Q: An arginine stands out in this binding site, where a helix ends and a loop begins. The target is an HTH cro/C1-type domain-containing protein from Bacillaceae, and the binder is an antibody Fv, numbered sequentially along each chain.

Target: MEDIIYIEIGKLIKKTRLLRNLTQQELSESINITRASIANIERGSQKISLYTLYQVAESLDVSPKSLLPEVEVLTKSQKNLNTDLDNLKERLTLKELEWVYQIKKKTENEGGLKDENKKEDRTES

Starting design: VH: QVQLVQSGAEVKKPGSSVKVSCKASGGNLIVLEISWVRQAPGQGLEWMGRIMPKNGDTNYAQKFQGRVTITADKSTSTAYMELSSLRSEDTAVYYCARETFDQVGYNLGRVMDVWGQGTAVTVSS VL: DIQMTQSPSSLSASVGDRVTITCRASQSISNYLSWYQQKPGKAPKLLIYAASSLQSGVPSRFSGSGSGTDFTLTITSLQPEDFATYYCQQTRSEPWTFGQGTKVEIK

Predicted complex (target, then binder):
């Protein structure tokens, strides 16, 4: 649950930044943190503080709540981790589990957990 | 808090043009997106278009393409809507509104959450 | 363009009544639907976004439901300040289109 929260927050920040046509550098400058910190926050590897979340929301001109995932989203993401790979779930990160899943699907044709996110992902502008 | 204040009422002759202003204050005005919506007397709401002031990108509803020009002045945090070749059926109240984002399932959707007070434009011969 | 059709176009109700307004999209808009309240001489006010999410400061007697093409705004226990015109709006595909409105009048 905890790691999933920051992954989902990071996804929302990245989507919103891209919709606002901001680079990571531009966002980082507006709130006086490093671009690397923005990148880590967007990946979910750096746990954003509540204060920084509010600074990000203000810089993106959105309500802070728009950057907080709904509980239903978090529950569904946790269930996806607990599917056919249950014996690995306690020892692997979401990225490691996804990588293992991709290898298994390689021989069967792909049907990935992240297909919807690929359609929404945009490069920085 | 973002606030939008519009220019005053106007009376125009057919064939002329009108330029309505919308001054924004509060929030991060660099990423502000402004839409224009009109409402003829006793009628419903009609979206005309929007602008992203950071880069000047605009989107217009097809009905108004060629007659509407939406611009912004970042130094004064003011958006403008100009409608040309006015006809009597262009008599309406013209609103500006902020487009922001909030969550729709796993994605973000646009929401118009802050509105200007409206500008009455009367077109009469 | 996605057309939004509201029903009814007007209704009369008493304080305390339950009011239901429907909105139908000409094609699926998933949950990209907002509801607005407008009083005479005033700008529209956002009530509900994402079909069912209540905007901050909006009373809990307002609720929204639906997805795809069919959506409903419900007001439980209508109050005097709720007599207004209500609009749905889709933001799935530009141009953002509104329903024609539903006027809620005092009986």
């Amino acid at each position: 649950m905890e790691d999933i929260i920051y992954i989902e927050i990071g996804k929302l920040i990245k989507k919103t930044r891209l919709l606002r046509n901001l680079t990571q550098q531009e966002l980082s400058e507006s709130i006086n943190i490093t671009r690397a910190s923005i990148a880590n926050i967007e990946r979910g590897s750096q746990k954003i503080s509540l204060y920084t979340l509010y600074q990000v929301a203000e810089s993106l001109d959105v309500s802070p709540k728009s950057l907080l995932p709904e509980v239903e989203v978090l529950t569904k993401s946790q269930k996806n981790l607990n599917t056919d790979l249950d014996n690995l779930k306690e020892r692997l990160t979401l990225k490691e589990l996804e990588w293992v899943y991709q290898i298994k699907k390689k021989t069967e044709n792909e049907g990935g957990l992240k297909d919807e996110n690929k359609k929404e992902d945009r490069t920085e502008s | 808090q973002v606030q939008l204040v519009q220019s005053g009422a106007e009376v125009k002759k057919p064939g002329s043009s009108v330029k309505v202003s919308c001054k924004a204050s509060g929030g991060n005005l660099i990423v502000l997106e402004i839409s224009w919506v009109r409402q003829a007397p006793g009628q419903g709401l009609e979206w005309m278009g929007r602008i992203m002031p950071k880069n000047g990108d605009t989107n217009y509803a097809q009905k108004f393409q060629g007659r509407v020009t939406i611009t912004a002045d970042k130094s004064t945090s003011t958006a403008y809507m100009e409608l040309s070749s006015l006809r009597s059926e262009d008599t309406a109240v013209y609103y500006c509104a902020r487009e922001t984002f909030d969550q729709v399932g796993y994605n973000l959707g646009r929401v118009m959450d802050v509105w200007g007070q409206g500008t009455a434009v009367t077109v009469s011969s | 363009d996605i057309q939004m059709t509201q029903s009814p176009s007007s209704l009369s109700a008493s304080v305390g009544d339950r009011v239901t307004i429907t909105c139908r999209a000409s094609q699926s808009i998933s949950n990209y639907l907002s509801w607005y309240q407008q009083k005479p001489g005033k700008a529209p006010k956002l009530l509900i976004y994402a079909a069912s999410s209540l905007q901050s400061g909006v009373p809990s007697r307002f609720s929204g439901s639906g997805s795809g093409t069919d959506f409903t705004l419900t007001i439980t226990s209508l109050q005097p300040e709720d007599f207004a015109t209500y609009y749905c709006q889709q933001t799935r595909s530009e141009p953002w289109t509104f329903g024609q409105g539903t006027k809620v009048e005092i009986k």

How does the antibody meet that arginine?

A: All structures and binding effects here are computed, not measured. Target R20 forms a salt bridge with heavy E33 and is flanked by heavy V31, M52 and F101. The heavy CDR3 loop also covers a greasy patch at target L12 and L19, bordered by K15.

Q: What happens with heavy T100->S and heavy N107->D together?

A: The modelled interface deteriorates. In the starting design, T100 hydrogen-bonds to the backbone of target D61, and N107 to target K15. The mutant cannot be placed reliably, so its contacts are unknown and neither mutation can be singled out. Both are dropped.

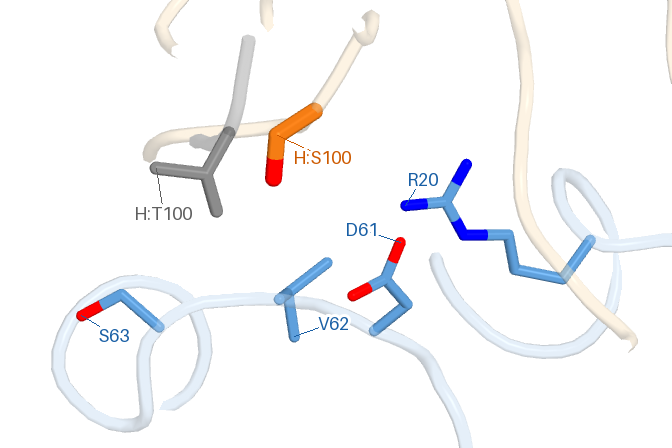
Heavy T100->S near target R20, D61 and S63, with the old side chain gray, the new one orange and target residues blue. Each close-up shows one of several predicted models, with close polar atoms joined by dashes; a bond that most other predictions lack is treated as absent in the text.

Q: And heavy D102->E?

A: This is predicted to boost binding greatly. In CDR3, D102 merely rests against target S66, whereas E102 hydrogen-bonds to S63 and forms a salt bridge with K65 as the antibody shifts position. The extra methylene probably brings the same charge within reach of those partners. This becomes the working design.

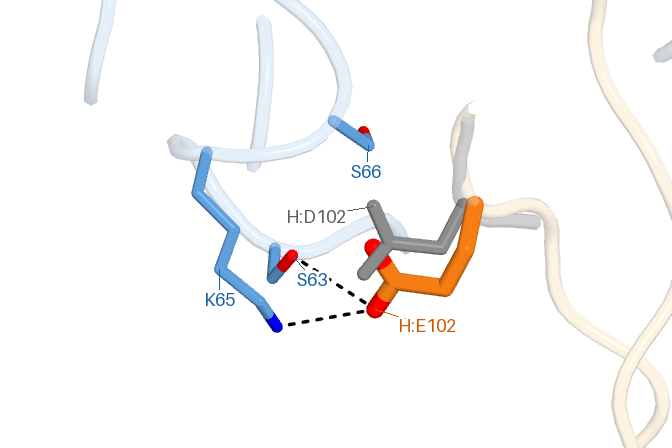
Heavy D102->E beside target S63, K65 and S66.

Q: What about heavy N107->D with light W96->F?

A: The modelled interface improves, and both are kept. N107, which by now hydrogen-bonds to target E120, gives way to an aspartate that forms a salt bridge with K15. The antibody moves again, and heavy M52 loses touch with R20. Light 96, in CDR3, has no consistent target contact either way. Charge pairing is a plausible cause, though not isolated here; the earlier setback with D107 involves a different background and accompanying mutation.

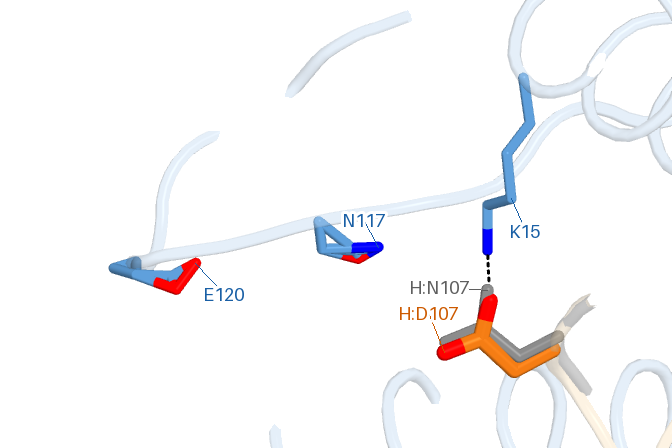
Heavy N107->D with target K15, N117 and E120.

Q: How does heavy L108->P fare?

A: Predicted binding gets a boost, so the proline joins the working design. It gives up leucine's contact with target L12 but still lies against K15, T16 and L19. Heavy M52 returns to R20, and the backbones of heavy V31 and E99 gain hydrogen bonds to that arginine, while heavy Q103 loses its bonds to the K65 and S66 backbone. Proline may stiffen CDR3 in a suitable shape.

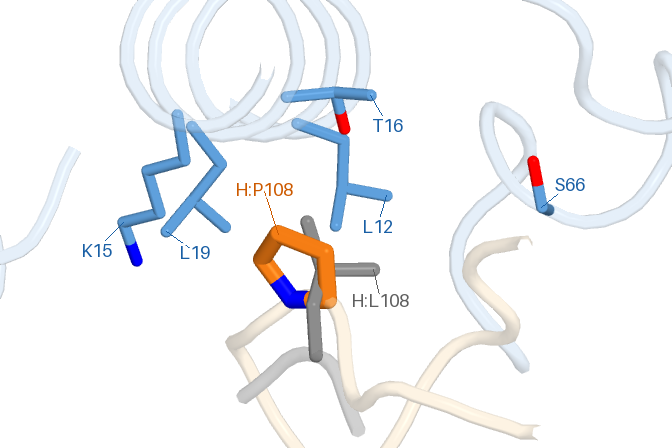
Heavy L108->P against target L12, K15, T16 and L19.

Q: What follows from heavy P53->F plus heavy Q103->N?

A: The modelled interface deteriorates sharply, and neither is adopted. Position 53, in CDR2, has no lasting target contact before or after. Q103 lies against target L12 and P69, while the shorter asparagine hydrogen-bonds to T16 and S66 instead. The antibody shifts, gaining hydrogen bonds elsewhere but loosening heavy V31 from R20 and L22, and heavy N28 from S59.

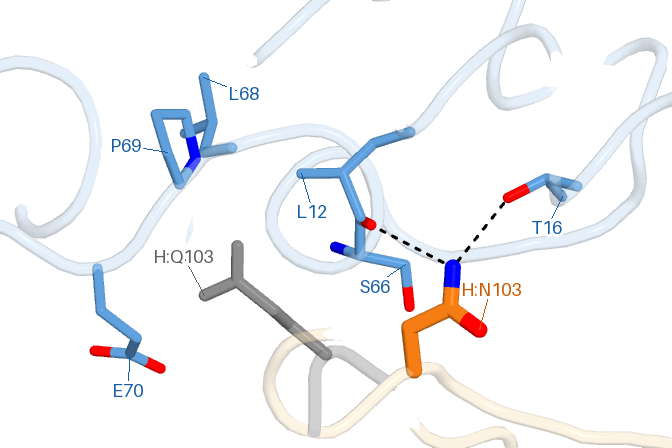
Heavy Q103->N among target L12, T16, S66 and P69.

Q: And heavy Q103->N alone?

A: It is predicted to diminish binding severely, and no dependable arrangement emerges. This mutation could therefore account for the previous result by itself. Glutamine's length seems necessary to lie along target L12 and P69, so Q103 stays.

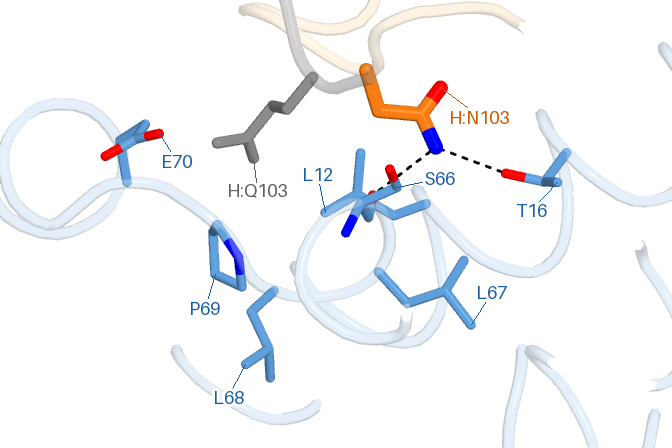
Heavy Q103->N near target L12, L68, P69 and E70.

Q: What does heavy D107->S do?

A: Predicted binding diminishes, so D107 remains. Serine still reaches target K15, but a neutral hydrogen bond replaces the salt bridge. Heavy N28, K54 and R98 also lose close contact with S59, N21 and D61, respectively. This supports the idea that negative charge helps here.

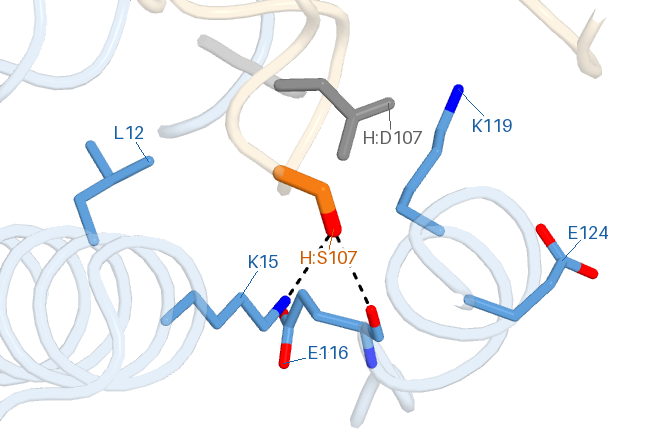
Heavy D107->S with target L12 and K15.

Q: How about heavy G27->Y with heavy Y106->E?

A: The modelled interface deteriorates badly, and both are discarded. G27, in CDR1, just grazes target D61; Y106 leans on V73 and hydrogen-bonds to K15 through its backbone. The mutant's placement is too uncertain to show whether the added ring, the added charge or both are responsible.

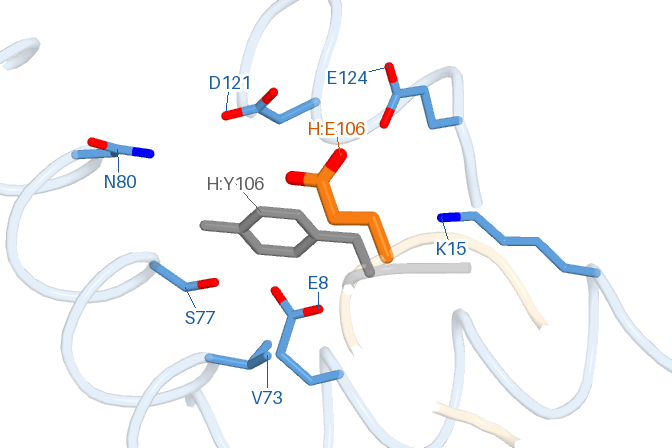
Heavy Y106->E, laid onto the earlier design's pose, near target E8, K15 and V73.

Q: What is the effect of heavy K54->I?

A: A large drop in predicted binding leaves K54 in place. This CDR2 lysine lies along target N21 and L22, hydrogen-bonds to the N21 backbone and forms a salt bridge with E26. Isoleucine's side chain can supply neither polar interaction, which may be why the mutant finds no convincing fit.

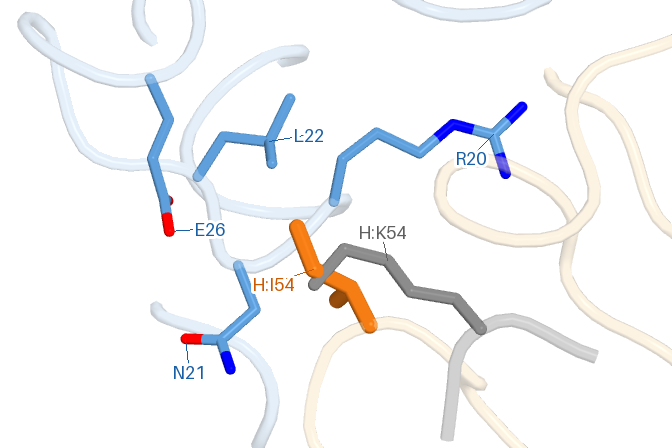
Heavy K54->I beside target N21, L22 and E26.

Q: And heavy F101->K together with heavy E102->K?

A: The pair is predicted to diminish binding greatly and is set aside. F101 nestles among target T16, L19, R20 and V62, while E102 engages S63 and K65. No trustworthy structure results, but lysines would put positive charge near R20 and K65 and remove the aromatic ring. Either mutation could be harmful.

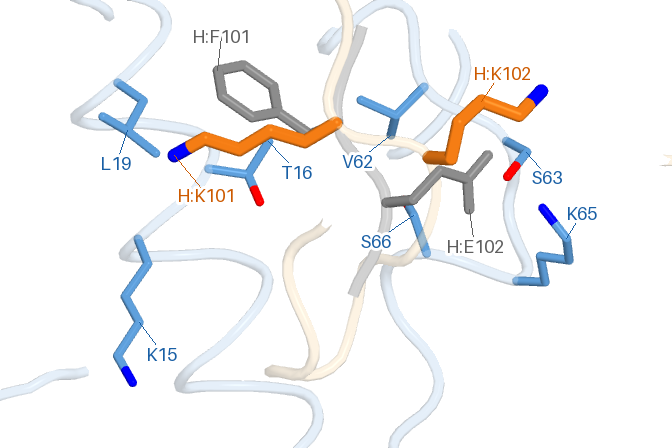
Heavy F101->K and E102->K, laid onto the earlier design's pose, near target L19, V62, S63 and K65.

Q: What comes of heavy G105->V with light Y49->Q?

A: The modelled interface deteriorates steeply, so the working design stands. G105 only brushes target V73, and Y49, a framework residue, rests against K65. Valine might strain CDR3, or glutamine might miss the ring's broad contact; with the mutant's position unresolved, these cannot be separated.

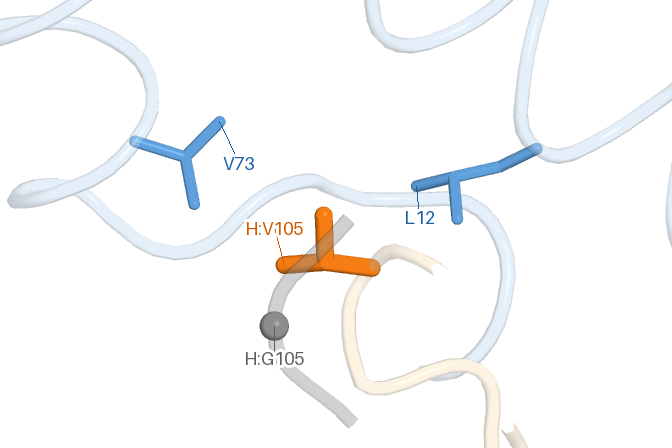
Heavy G105->V near target L12 and V73.

Q: What about heavy T100->F?

A: Predicted binding diminishes sharply, and T100 is retained. Phenylalanine has no hydroxyl to offer the target D61 backbone and may be too bulky, though the mutant yields no credible complex to check. Serine keeps a hydroxyl yet also belongs to a poorer mutant, so threonine's shape could matter too.

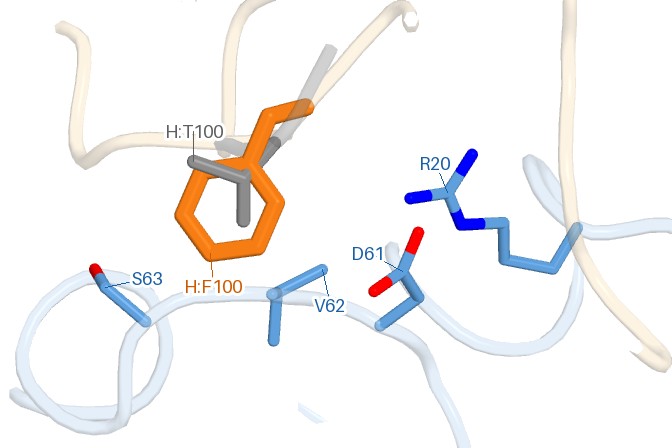
Heavy T100->F beside target R20, D61, V62 and S63.

Q: And heavy G27->F?

A: The modelled interface deteriorates greatly, with no reliable placement, so glycine stays. Its faint contact with target D61 explains little. Since tyrosine here also accompanies a large loss, CDR1 may need glycine's flexibility or lack room for a ring.

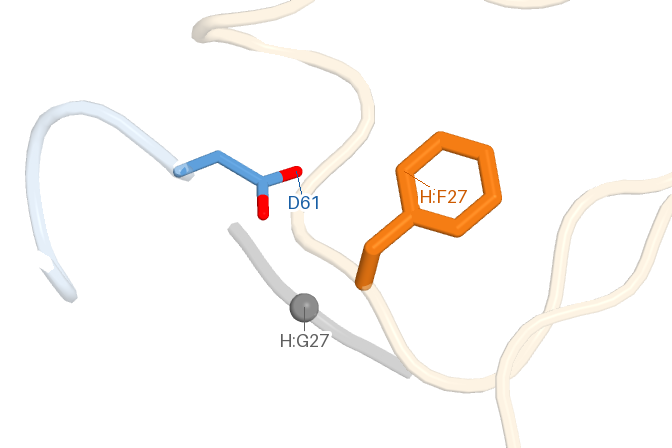
Heavy G27->F near target D61.

Q: How do heavy P53->F and heavy Y106->G fare together?

A: They are predicted to boost binding, and both enter the working design. F53 again makes no steady contact. G106 gives up tyrosine's contact with target V73 and the backbone bond to K15, only skimming those residues and L12. Heavy V31 also loses its backbone bond to R20. The contacts do not explain the gain, and neither mutation can be credited alone.

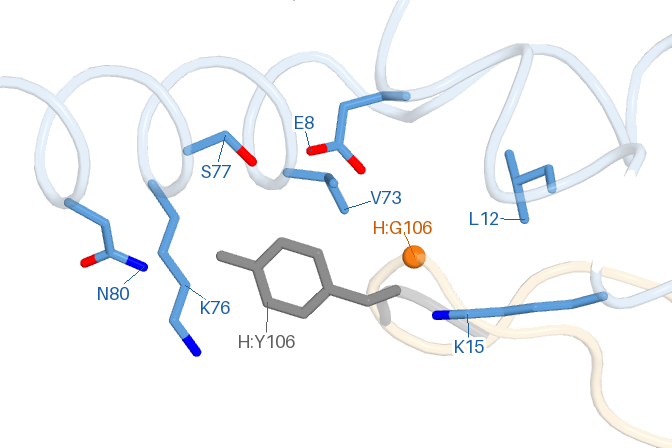
Heavy Y106->G near target L12, K15 and V73.

Q: What happens with heavy E33->Y and heavy G105->Q?

A: The modelled interface deteriorates markedly, and both are rejected. Tyrosine cannot keep E33's salt bridge to target R20, and glutamine adds bulk where G105 scarcely meets V73. Either could matter, and the mutant's arrangement is too doubtful to say which.

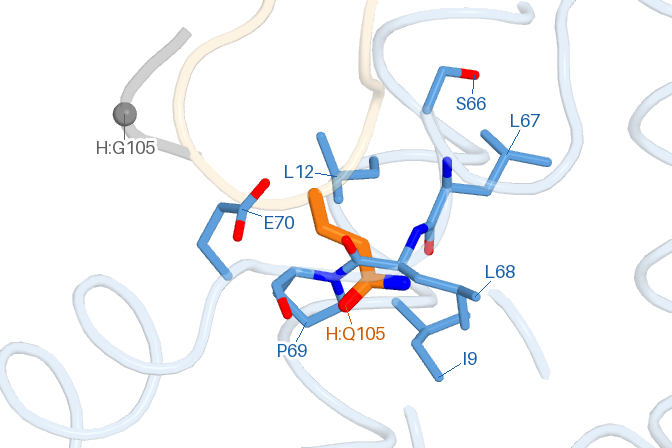
Heavy G105->Q, laid onto the earlier design's pose, near target L12, L68 and P69.

Q: Which design comes out best overall?

A: The one carrying heavy P53->F, D102->E, Y106->G, N107->D and L108->P, plus light W96->F. Its interface is predicted with confidence, and its computed binding is far better than the starting design's.

Final design: VH: QVQLVQSGAEVKKPGSSVKVSCKASGGNLIVLEISWVRQAPGQGLEWMGRIMFKNGDTNYAQKFQGRVTITADKSTSTAYMELSSLRSEDTAVYYCARETFEQVGGDPGRVMDVWGQGTAVTVSS VL: DIQMTQSPSSLSASVGDRVTITCRASQSISNYLSWYQQKPGKAPKLLIYAASSLQSGVPSRFSGSGSGTDFTLTITSLQPEDFATYYCQQTRSEPFTFGQGTKVEIK

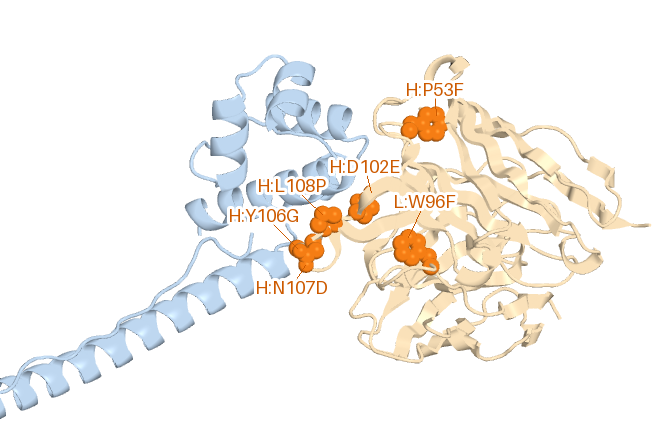
The final complex, with the target pale blue, the binder pale orange and side chains that differ from the start as orange spheres.

Q: So what does this target want from a binder?

A: The predictions favor opposite charges of suitable reach: heavy E102 for target K65, D107 for K15 and K54 for E26. Heavy E33 with R20 and R98 with D61 extend that pattern, though neither is tested alone.

They also favor nonpolar cover for target L19 from heavy F101 and P108, glutamine at heavy 103 to reach L12, P69 and the nearby backbone, and threonine at heavy 100 for the D61 backbone. Light Y49 rests against K65 in the best design.

They argue against shortening heavy 102 or 103, removing the charge at heavy 54 or 107, and placing large rings at heavy 27 or 100. Lysines at heavy 101 and 102 and larger residues at heavy 105 also look unfavorable, though that evidence comes only from paired mutations.